# Editing a nanobody against a *Fischerella thermalis* response regulator receiver protein

Target, the response regulator receiver protein (possibly one domain of it): MKKILLIDDNKDFRSEICQSLIKMNFHVTEAANSFVGLQLAKEHYSNLNLIICDIDMPKLDGYIIFNELRKTFKITQVPFIFLTSSGKYESHKKAIEMGAKYYLIKSLDLYKILHIICTYLITQN

Starting nanobody, numbered sequentially along the chain: QVQLVESGGGLVQPGRSLRLSCAASGYTISGSFAAWYRQAPGKQRELVASIFFDDYTYYADSVKGRFTISRDNGKNTVYLQMNSLKPEDTAVYYCNVAASGYWGQGTQVTVSS

Folding the sequences together gives this model.
């Protein structure tokens, strides 16, 4: 069973994605803020298959979490997908250059988001 | 445990149709995620179509309007109806259920004149 850490401070969106991923037979650990998210990522990194992280969080944004994990772990050990409410081109380019696998906009259709996540996880074996 | 058997592939002329079947055992497909992927020689495995737990369907742009994914819960089987086949559809087709690491052996589809 593939294991996902979902870091997003929006309770309704986080719950909707989490419930959908669980129904798709993924194990999901949730974090409601970036500090808890970073702590869980460090604690479970050897067992995670994917980190999905909101960029637009107060205090510590998703880029900070990514950089902290990169300092602690090799970038290629646990893949990282950013989610964001705003899809500025320069932010997308920055995320990919940093080594994120995907940069997804939350306004995408839910099923397109789920499809991208699912295809990525099941084709990495 | 989970076993997947793909069938229904073959050699067909462009413009013809095929229907692929994926029979599952050891797992109940009702209310589950299922998908068809394909892999052409020298290419990576790519998504073709998905059916989600609530019966929402999603298609790759290259097959939208030509292919239809469905399931029959009574037969525990996922289908892919492939219409207006093109040479570019030539590949081994694989099904996947429950977004699992389990793959069948695949079924070859070859579209050529």
């Amino acid at each position: 069973m593939k294991k996902i850490l979902l870091i997003d401070d929006n309770k309704d969106f986080r719950s909707e994605i989490c419930q959908s991923l669980i129904k798709m037979n993924f194990h999901v650990t949730e974090a409601a803020n970036s500090f808890v998210g970073l702590q869980l990522a460090k604690e479970h990194y050897s067992n995670l298959n994917l980190i999905i992280c909101d960029i637009d969080m107060p205090k510590l944004d998703g880029y900070i979490i990514f950089n902290e994990l990169r300092k602690t772990f090799k970038i290629t050990q646990v893949p990282f997908i950013f989610l964001t409410s705003s899809g500025k081109y320069e932010s997308h380019k920055k995320a990919i250059e940093m080594g994120a696998k995907y940069y997804l906009i939350k306004s995408l259709d839910l099923y397109k988001i789920l499809h991208i996540i699912c295809t990525y996880l099941i084709t990495q074996n | 445990q989970v076993q997947l058997v793909e069938s229904g592939g073959g050699l067909v002329q462009p413009g013809r149709s095929l229907r692929l079947s994926c029979a599952a055992s050891g797992y109940t497909i009702s209310g589950s995620f299922a998908a068809w992927y394909r892999q052409a020689p020298g290419k990576q495995r790519e998504l073709v179509a998905s059916i989600f737990f609530d019966d929402y369907t999603y298609y790759a742009d290259s097959v939208k309007g030509r292919f239809t994914i469905s399931r029959d819960n009574g037969k525990n089987t996922v289908y892919l109806q492939m219409n207006s086949l093109k040479p570019e559809d030539t590949a081994v087709y694989y099904c996947n259920v429950a977004a699992s690491g389990y793959w069948g052996q695949g079924t070859q589809v070859t579209v050529s004149s």

All structures and outcomes here were predicted by computer, and none was measured.

## Variant 1: G31N + Y58F + S100A

In the starting nanobody, G31 (CDR1) had no steady contact, Y58 (CDR2) lay against target K112 and H115, and S100 (CDR3) grazed target I122. The variant ranked far better and became the parent sequence.

N31 brushed target K23, M24 and N25, F58 added Y111 to its contacts, and A100 grazed K2. The binder shifted: its F33 gained target H115, T119 and I122, while its Y37 left T119 and L47 left H115. Better seating of F33 against that helix may explain the gain, but no single edit can be credited.

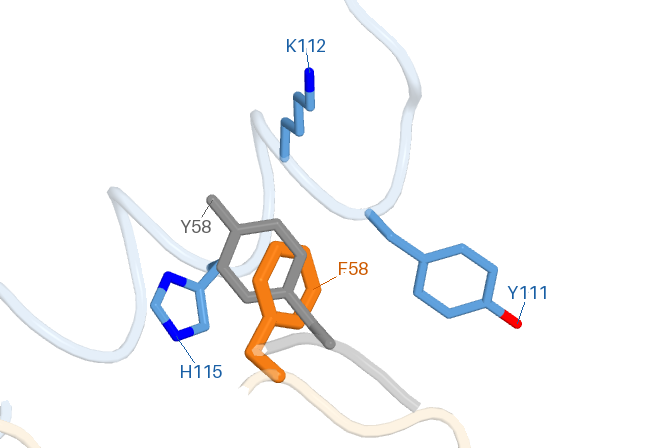
Y58F beside target Y111, K112 and H115, with the old side chain gray, the new one orange and target residues blue. Here and below, any dashes link polar atoms that lie close in one sampled model; the discussion ignores those that don't recur across predictions.

## Variant 2: F52M + F53I + F58N

These edits replaced aromatic rings in CDR2. F52 had rested on target M24, Y111, L114 and H115, F53 on K23 and M24, and F58 on Y111, K112 and H115. The combination was computed to be strongly unfavorable.

No reliable pose emerged. Losing so much flat, nonpolar surface at once could be responsible.

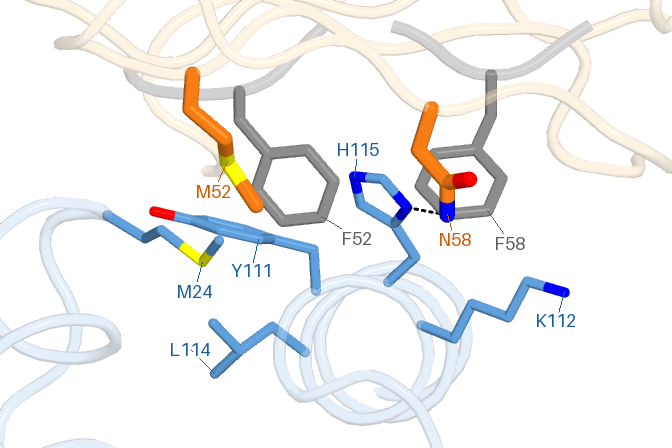
F52M and F58N with target M24, Y111, K112, L114 and H115.

## Variant 3: D54E + F58Y

Binder D54 hydrogen-bonded to and lay against target Y111, while F58 covered Y111, K112 and H115. The edits were predicted to impair binding severely.

The placement of the binder became uncertain. Glutamate's longer reach may not suit the bond to Y111, or the restored hydroxyl at 58 may not suit the shifted pose.

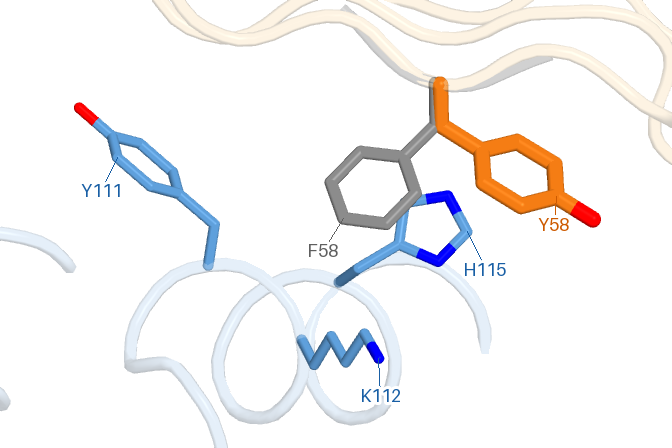
F58Y, laid onto the parent's pose, near target Y111, K112 and H115.

## Variant 4: S32L

S32, in CDR1, made only glancing contact with target M24. With leucine there, the design ranked much worse.

L32 did pack against M24, so the contacts do not explain the drop. The loop may need a small or polar residue here.

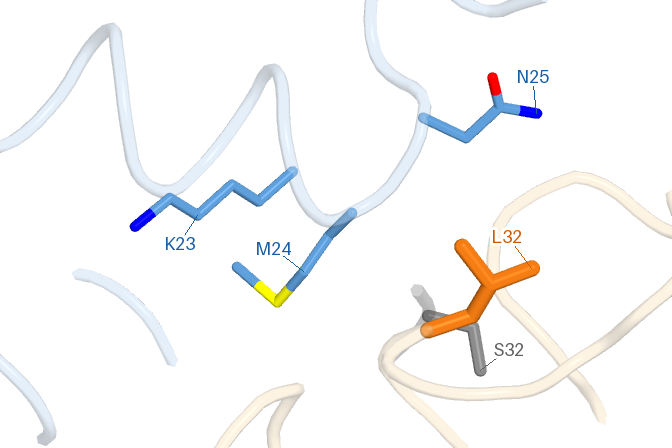
S32L beside target K23, M24 and N25.

## Variant 5: F53H + Y56F

Binder F53 sat against target K23 and M24, and Y56 against target Y111. This pair proved highly unfavorable in the calculation.

H53 kept only K23, while F56 stayed on Y111. The binder moved, its L47 regaining target H115 as F33 lost H115, T119 and I122. The more polar histidine may be a poor partner for M24, though the edit at 56 could also have contributed.

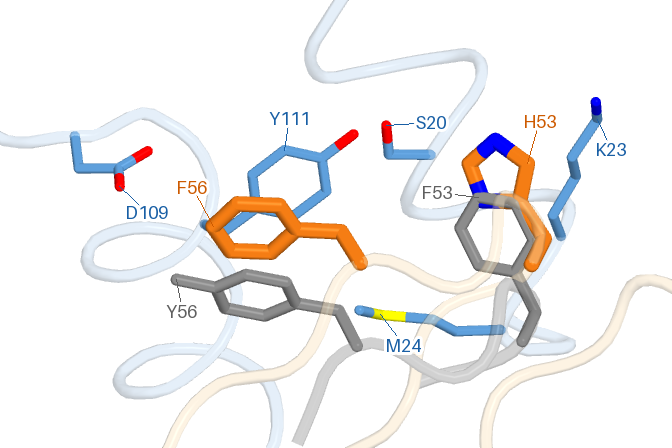
F53H and Y56F with target S20, K23, M24, D109 and Y111.

## Variant 6: F52W

Binder F52 occupied the largely nonpolar patch formed by target M24, Y111, L114 and H115. Tryptophan ranked far below the parent sequence.

The model found no dependable pose, suggesting that the larger ring fits this patch poorly.

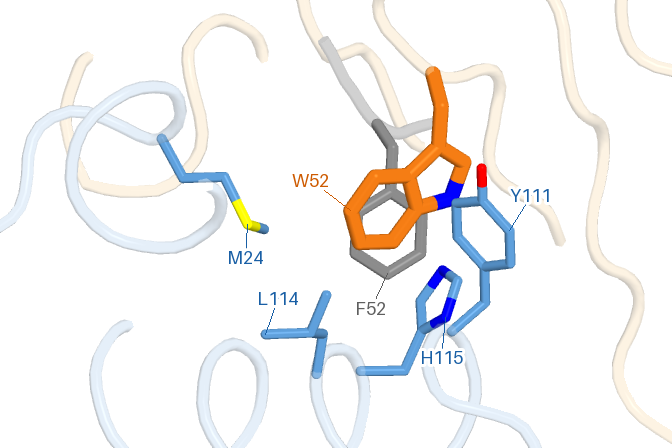
F52W with target M24, Y111, L114 and H115.

## Variant 7: F52M + F53Q + F58Q

The CDR2 phenylalanines replaced here had together covered target K23, M24, Y111, K112, L114 and H115. Predicted binding was greatly impaired.

The complex could not be modelled with confidence. Polar glutamines are plausibly poor substitutes on this surface, but the effect of methionine could not be separated from theirs.

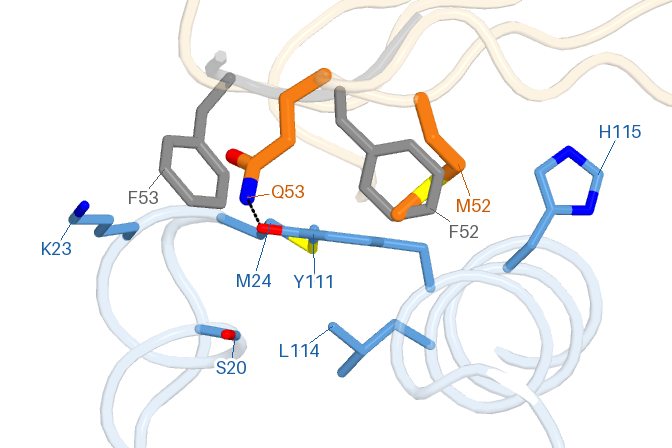
F52M and F53Q with target S20, K23, M24, Y111, L114 and H115.

## Variant 8: F33I + Y102I

Binder F33 lay along target H115, C118, T119 and I122, whereas Y102 in CDR3 just reached N125. The result was a much worse ranking.

No trustworthy pose remained. F33I is the likelier cause, since a shorter, branched side chain would struggle to span the same stretch of helix, but it was not tried alone.

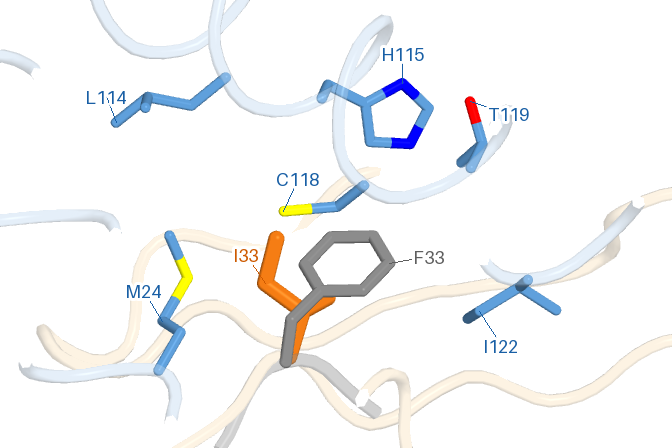
F33I, laid onto the parent's pose, with target M24, L114, H115, C118, T119 and I122.

## Variant 9: G101T

G101, in CDR3, lightly touched the target's terminal N125. Threonine was computed to be very unfavorable.

The binder had no well-defined position. Glycine allows backbone angles and close approaches that a branched residue does not, and the loop may depend on either.

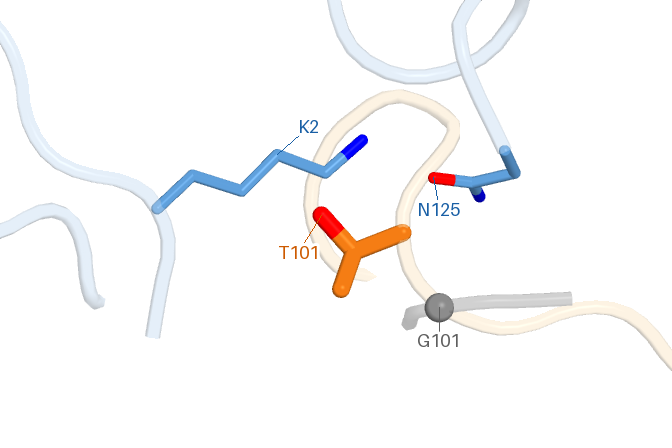
G101T, laid onto the parent's pose, near target K2 and N125.

## Variant 10: A100T + G101S

Binder A100 skimmed target K2, and G101 skimmed N125. Together the edits ranked far worse.

T100 now grazed target I122 and S101 grazed K2. The binder slid toward its starting arrangement, with Y37 bonded to target T119 and L47 on H115, while F33 lost T119 and I122 and F58 lost Y111. Added bulk in CDR3 may have displaced it.

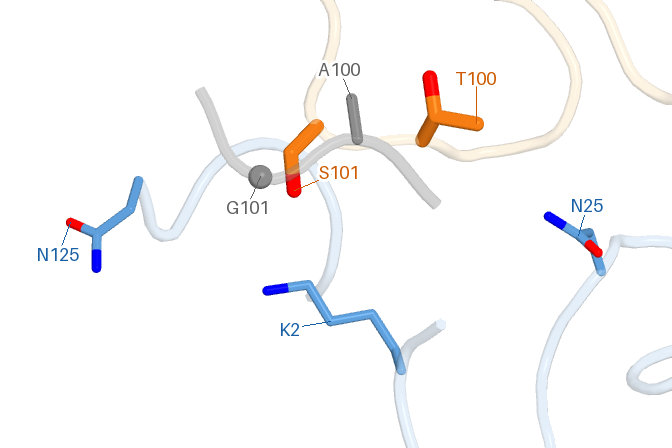
G101S and A100T with target K2, N25 and N125.

## Variant 11: F52W + Y56M

Binder F52 contacted target M24, Y111, L114 and H115, and Y56 also leaned on Y111. A large loss of binding was predicted.

Both replacements kept those partners, but the pose changed. Binder Y37 bonded to target T119 and L47 met H115, while F33 left T119 and I122 and A98 left F26. As in variant 6, tryptophan may have been too bulky.

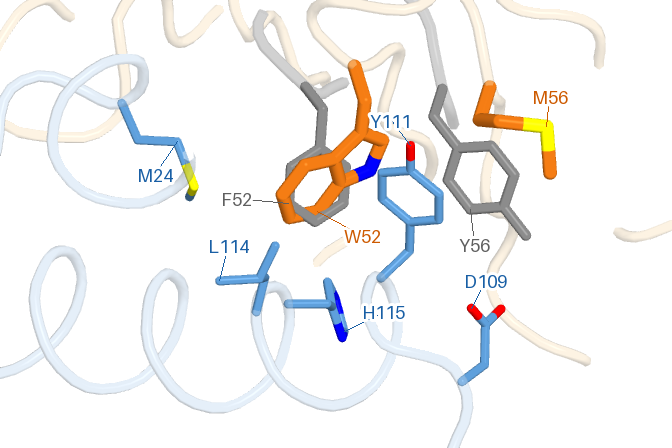
F52W and Y56M with target M24, D109, Y111, L114 and H115.

## Variant 12: G101V

Binder G101, with its faint contact to target N125, was changed to valine. The ranking fell steeply.

No convincing pose was found. Both polar and nonpolar replacements had now fared badly, which points to size or backbone freedom as the constraint.

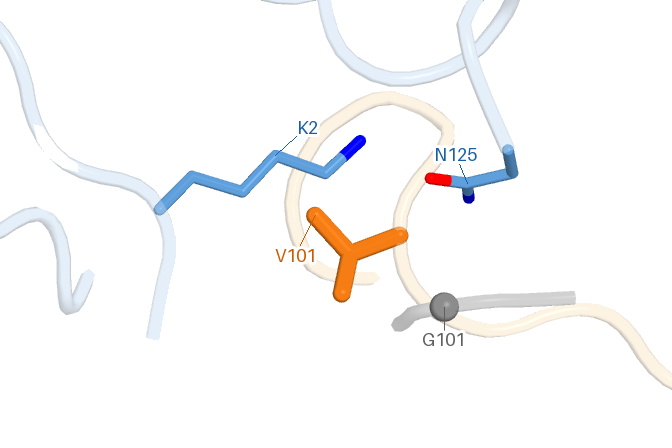
G101V, laid onto the parent's pose, near target K2 and N125.

## Variant 13: A34V

A34, in CDR1, had no lasting contact with the target. Valine was predicted to improve binding, and this became the parent sequence.

V34 made no steady contact either, yet the backbone of binder V97 gained a hydrogen bond to target N125, and that of A98 to K2. This position usually faces the nanobody core, so fuller internal packing may have helped position CDR3.

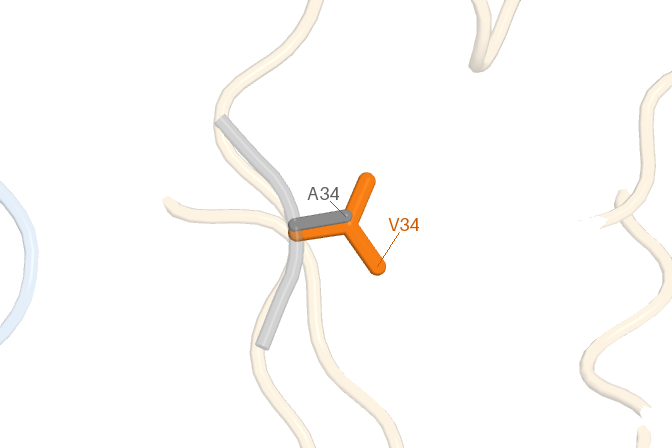
A34V, with no target residue close enough to be drawn.

## Variant 14: F33W + Y56F

Binder F33 spanned target H115, C118, T119 and I122, and Y56 rested on Y111. This variant ranked much worse than the parent sequence.

W33 kept C118 and I122 but traded H115 and T119 for M24, while F56 still met Y111. Binder N31 and N96 lost hydrogen bonds to target N25 and N125, respectively, and L47 left T119. The bigger ring may have disturbed the fit, although Y56F, also present in variant 5, cannot be cleared.

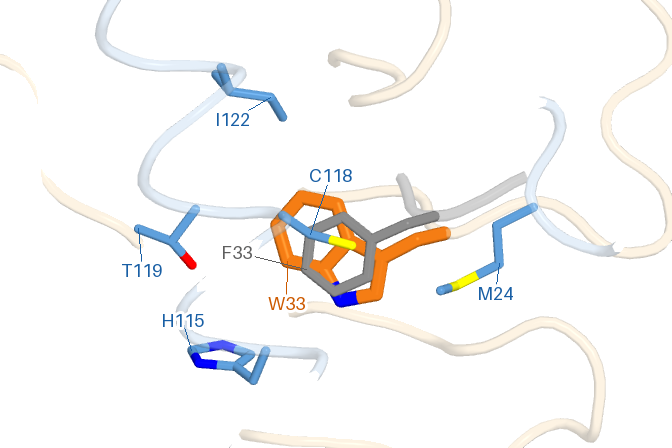
F33W with target M24, H115, C118, T119 and I122.

## Variant 15: F52M + F53Y

Binder F52 covered target M24, Y111, L114 and H115, and F53 touched K23 and M24. The pair was computed to be favorable and was carried forward as the parent sequence.

M52 kept the same partners. Y53 hydrogen-bonded to target S20 and packed against S20, K23, M24, Y111 and L114. In CDR1, Y27 and S32 engaged target N25 and N31 settled against K23. The losses were N31's backbone bond to N25, L47's packing on T119 and D54's on Y111.

Flexible methionine may have left room for tyrosine to reach further, though neither edit was isolated. Its presence here suggests that F52M alone did not account for variants 2 and 7.

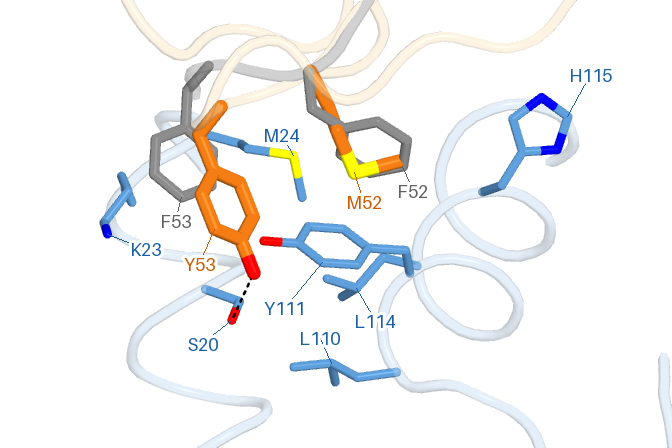
F53Y and F52M with target S20, K23, M24, L110, Y111, L114 and H115.

## Variant 16: Y27E + S30R + Y53I

Binder Y27 packed against and hydrogen-bonded to target N25, which S30 grazed. Y53 bonded to target S20 and also covered K23, M24, Y111 and L114. The ranking was essentially unchanged, and the parent sequence was kept.

E27 had no steady contact, R30 brushed target K23 and N25, and I53 retained K23, M24 and Y111. Binder D54 regained packing on Y111, while M52 lost it and N31 left K23. The bonds from Y27 and Y53 therefore seem dispensable, unless the edits offset one another.

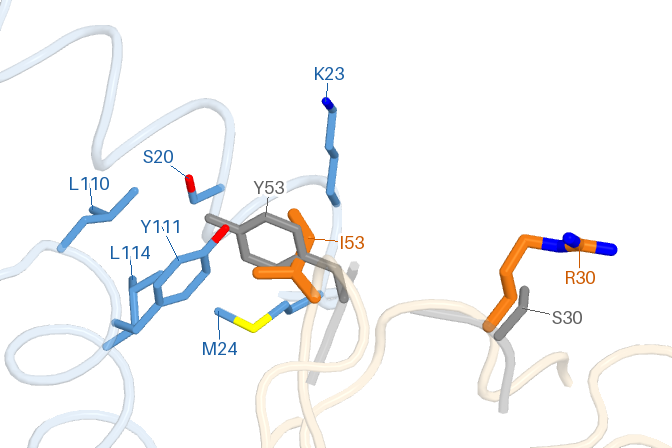
Y53I and S30R with target S20, K23, M24, L110, Y111 and L114.

## The final design and what the target wants

The best design was variant 15, carrying G31N + A34V + F52M + F53Y + Y58F + S100A. It ranked far better than the start and had a confidently predicted interface.

Final sequence: QVQLVESGGGLVQPGRSLRLSCAASGYTISNSFVAWYRQAPGKQRELVASIMYDDYTFYADSVKGRFTISRDNGKNTVYLQMNSLKPEDTAVYYCNVAAAGYWGQGTQVTVSS

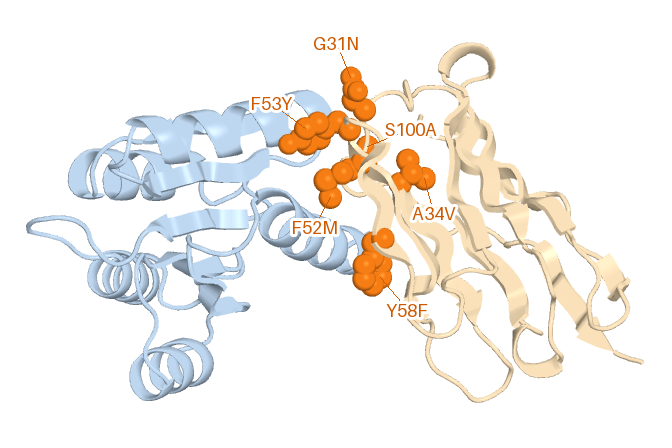
The whole final complex, with the target pale blue, the binder pale orange and side chains that differ from the start as orange spheres.

The predictions favor nonpolar cover of the target's helical face. Binder 33 suits phenylalanine, lying along target H115, C118, T119 and I122. Position 52 takes methionine or phenylalanine against target M24, Y111, L114 and H115. Position 53 suits a largely hydrophobic residue over target K23 and M24, with tyrosine also reaching S20. F58 on target H115, and D54 and Y56 on Y111, are worth keeping, though none was edited alone.

At the edge, the models favor a compact CDR3, with A98, A99 and G101 offering backbone hydrogen bonds to target K2 and N125. Valine at binder 34 appears to help indirectly.

The predictions argue against tryptophan at binder 52, leucine at 32 and replacing G101. With less certainty, because the edits came in combination, they also disfavor isoleucine or tryptophan at 33 and histidine, glutamine or asparagine in place of the CDR2 rings at 53 and 58.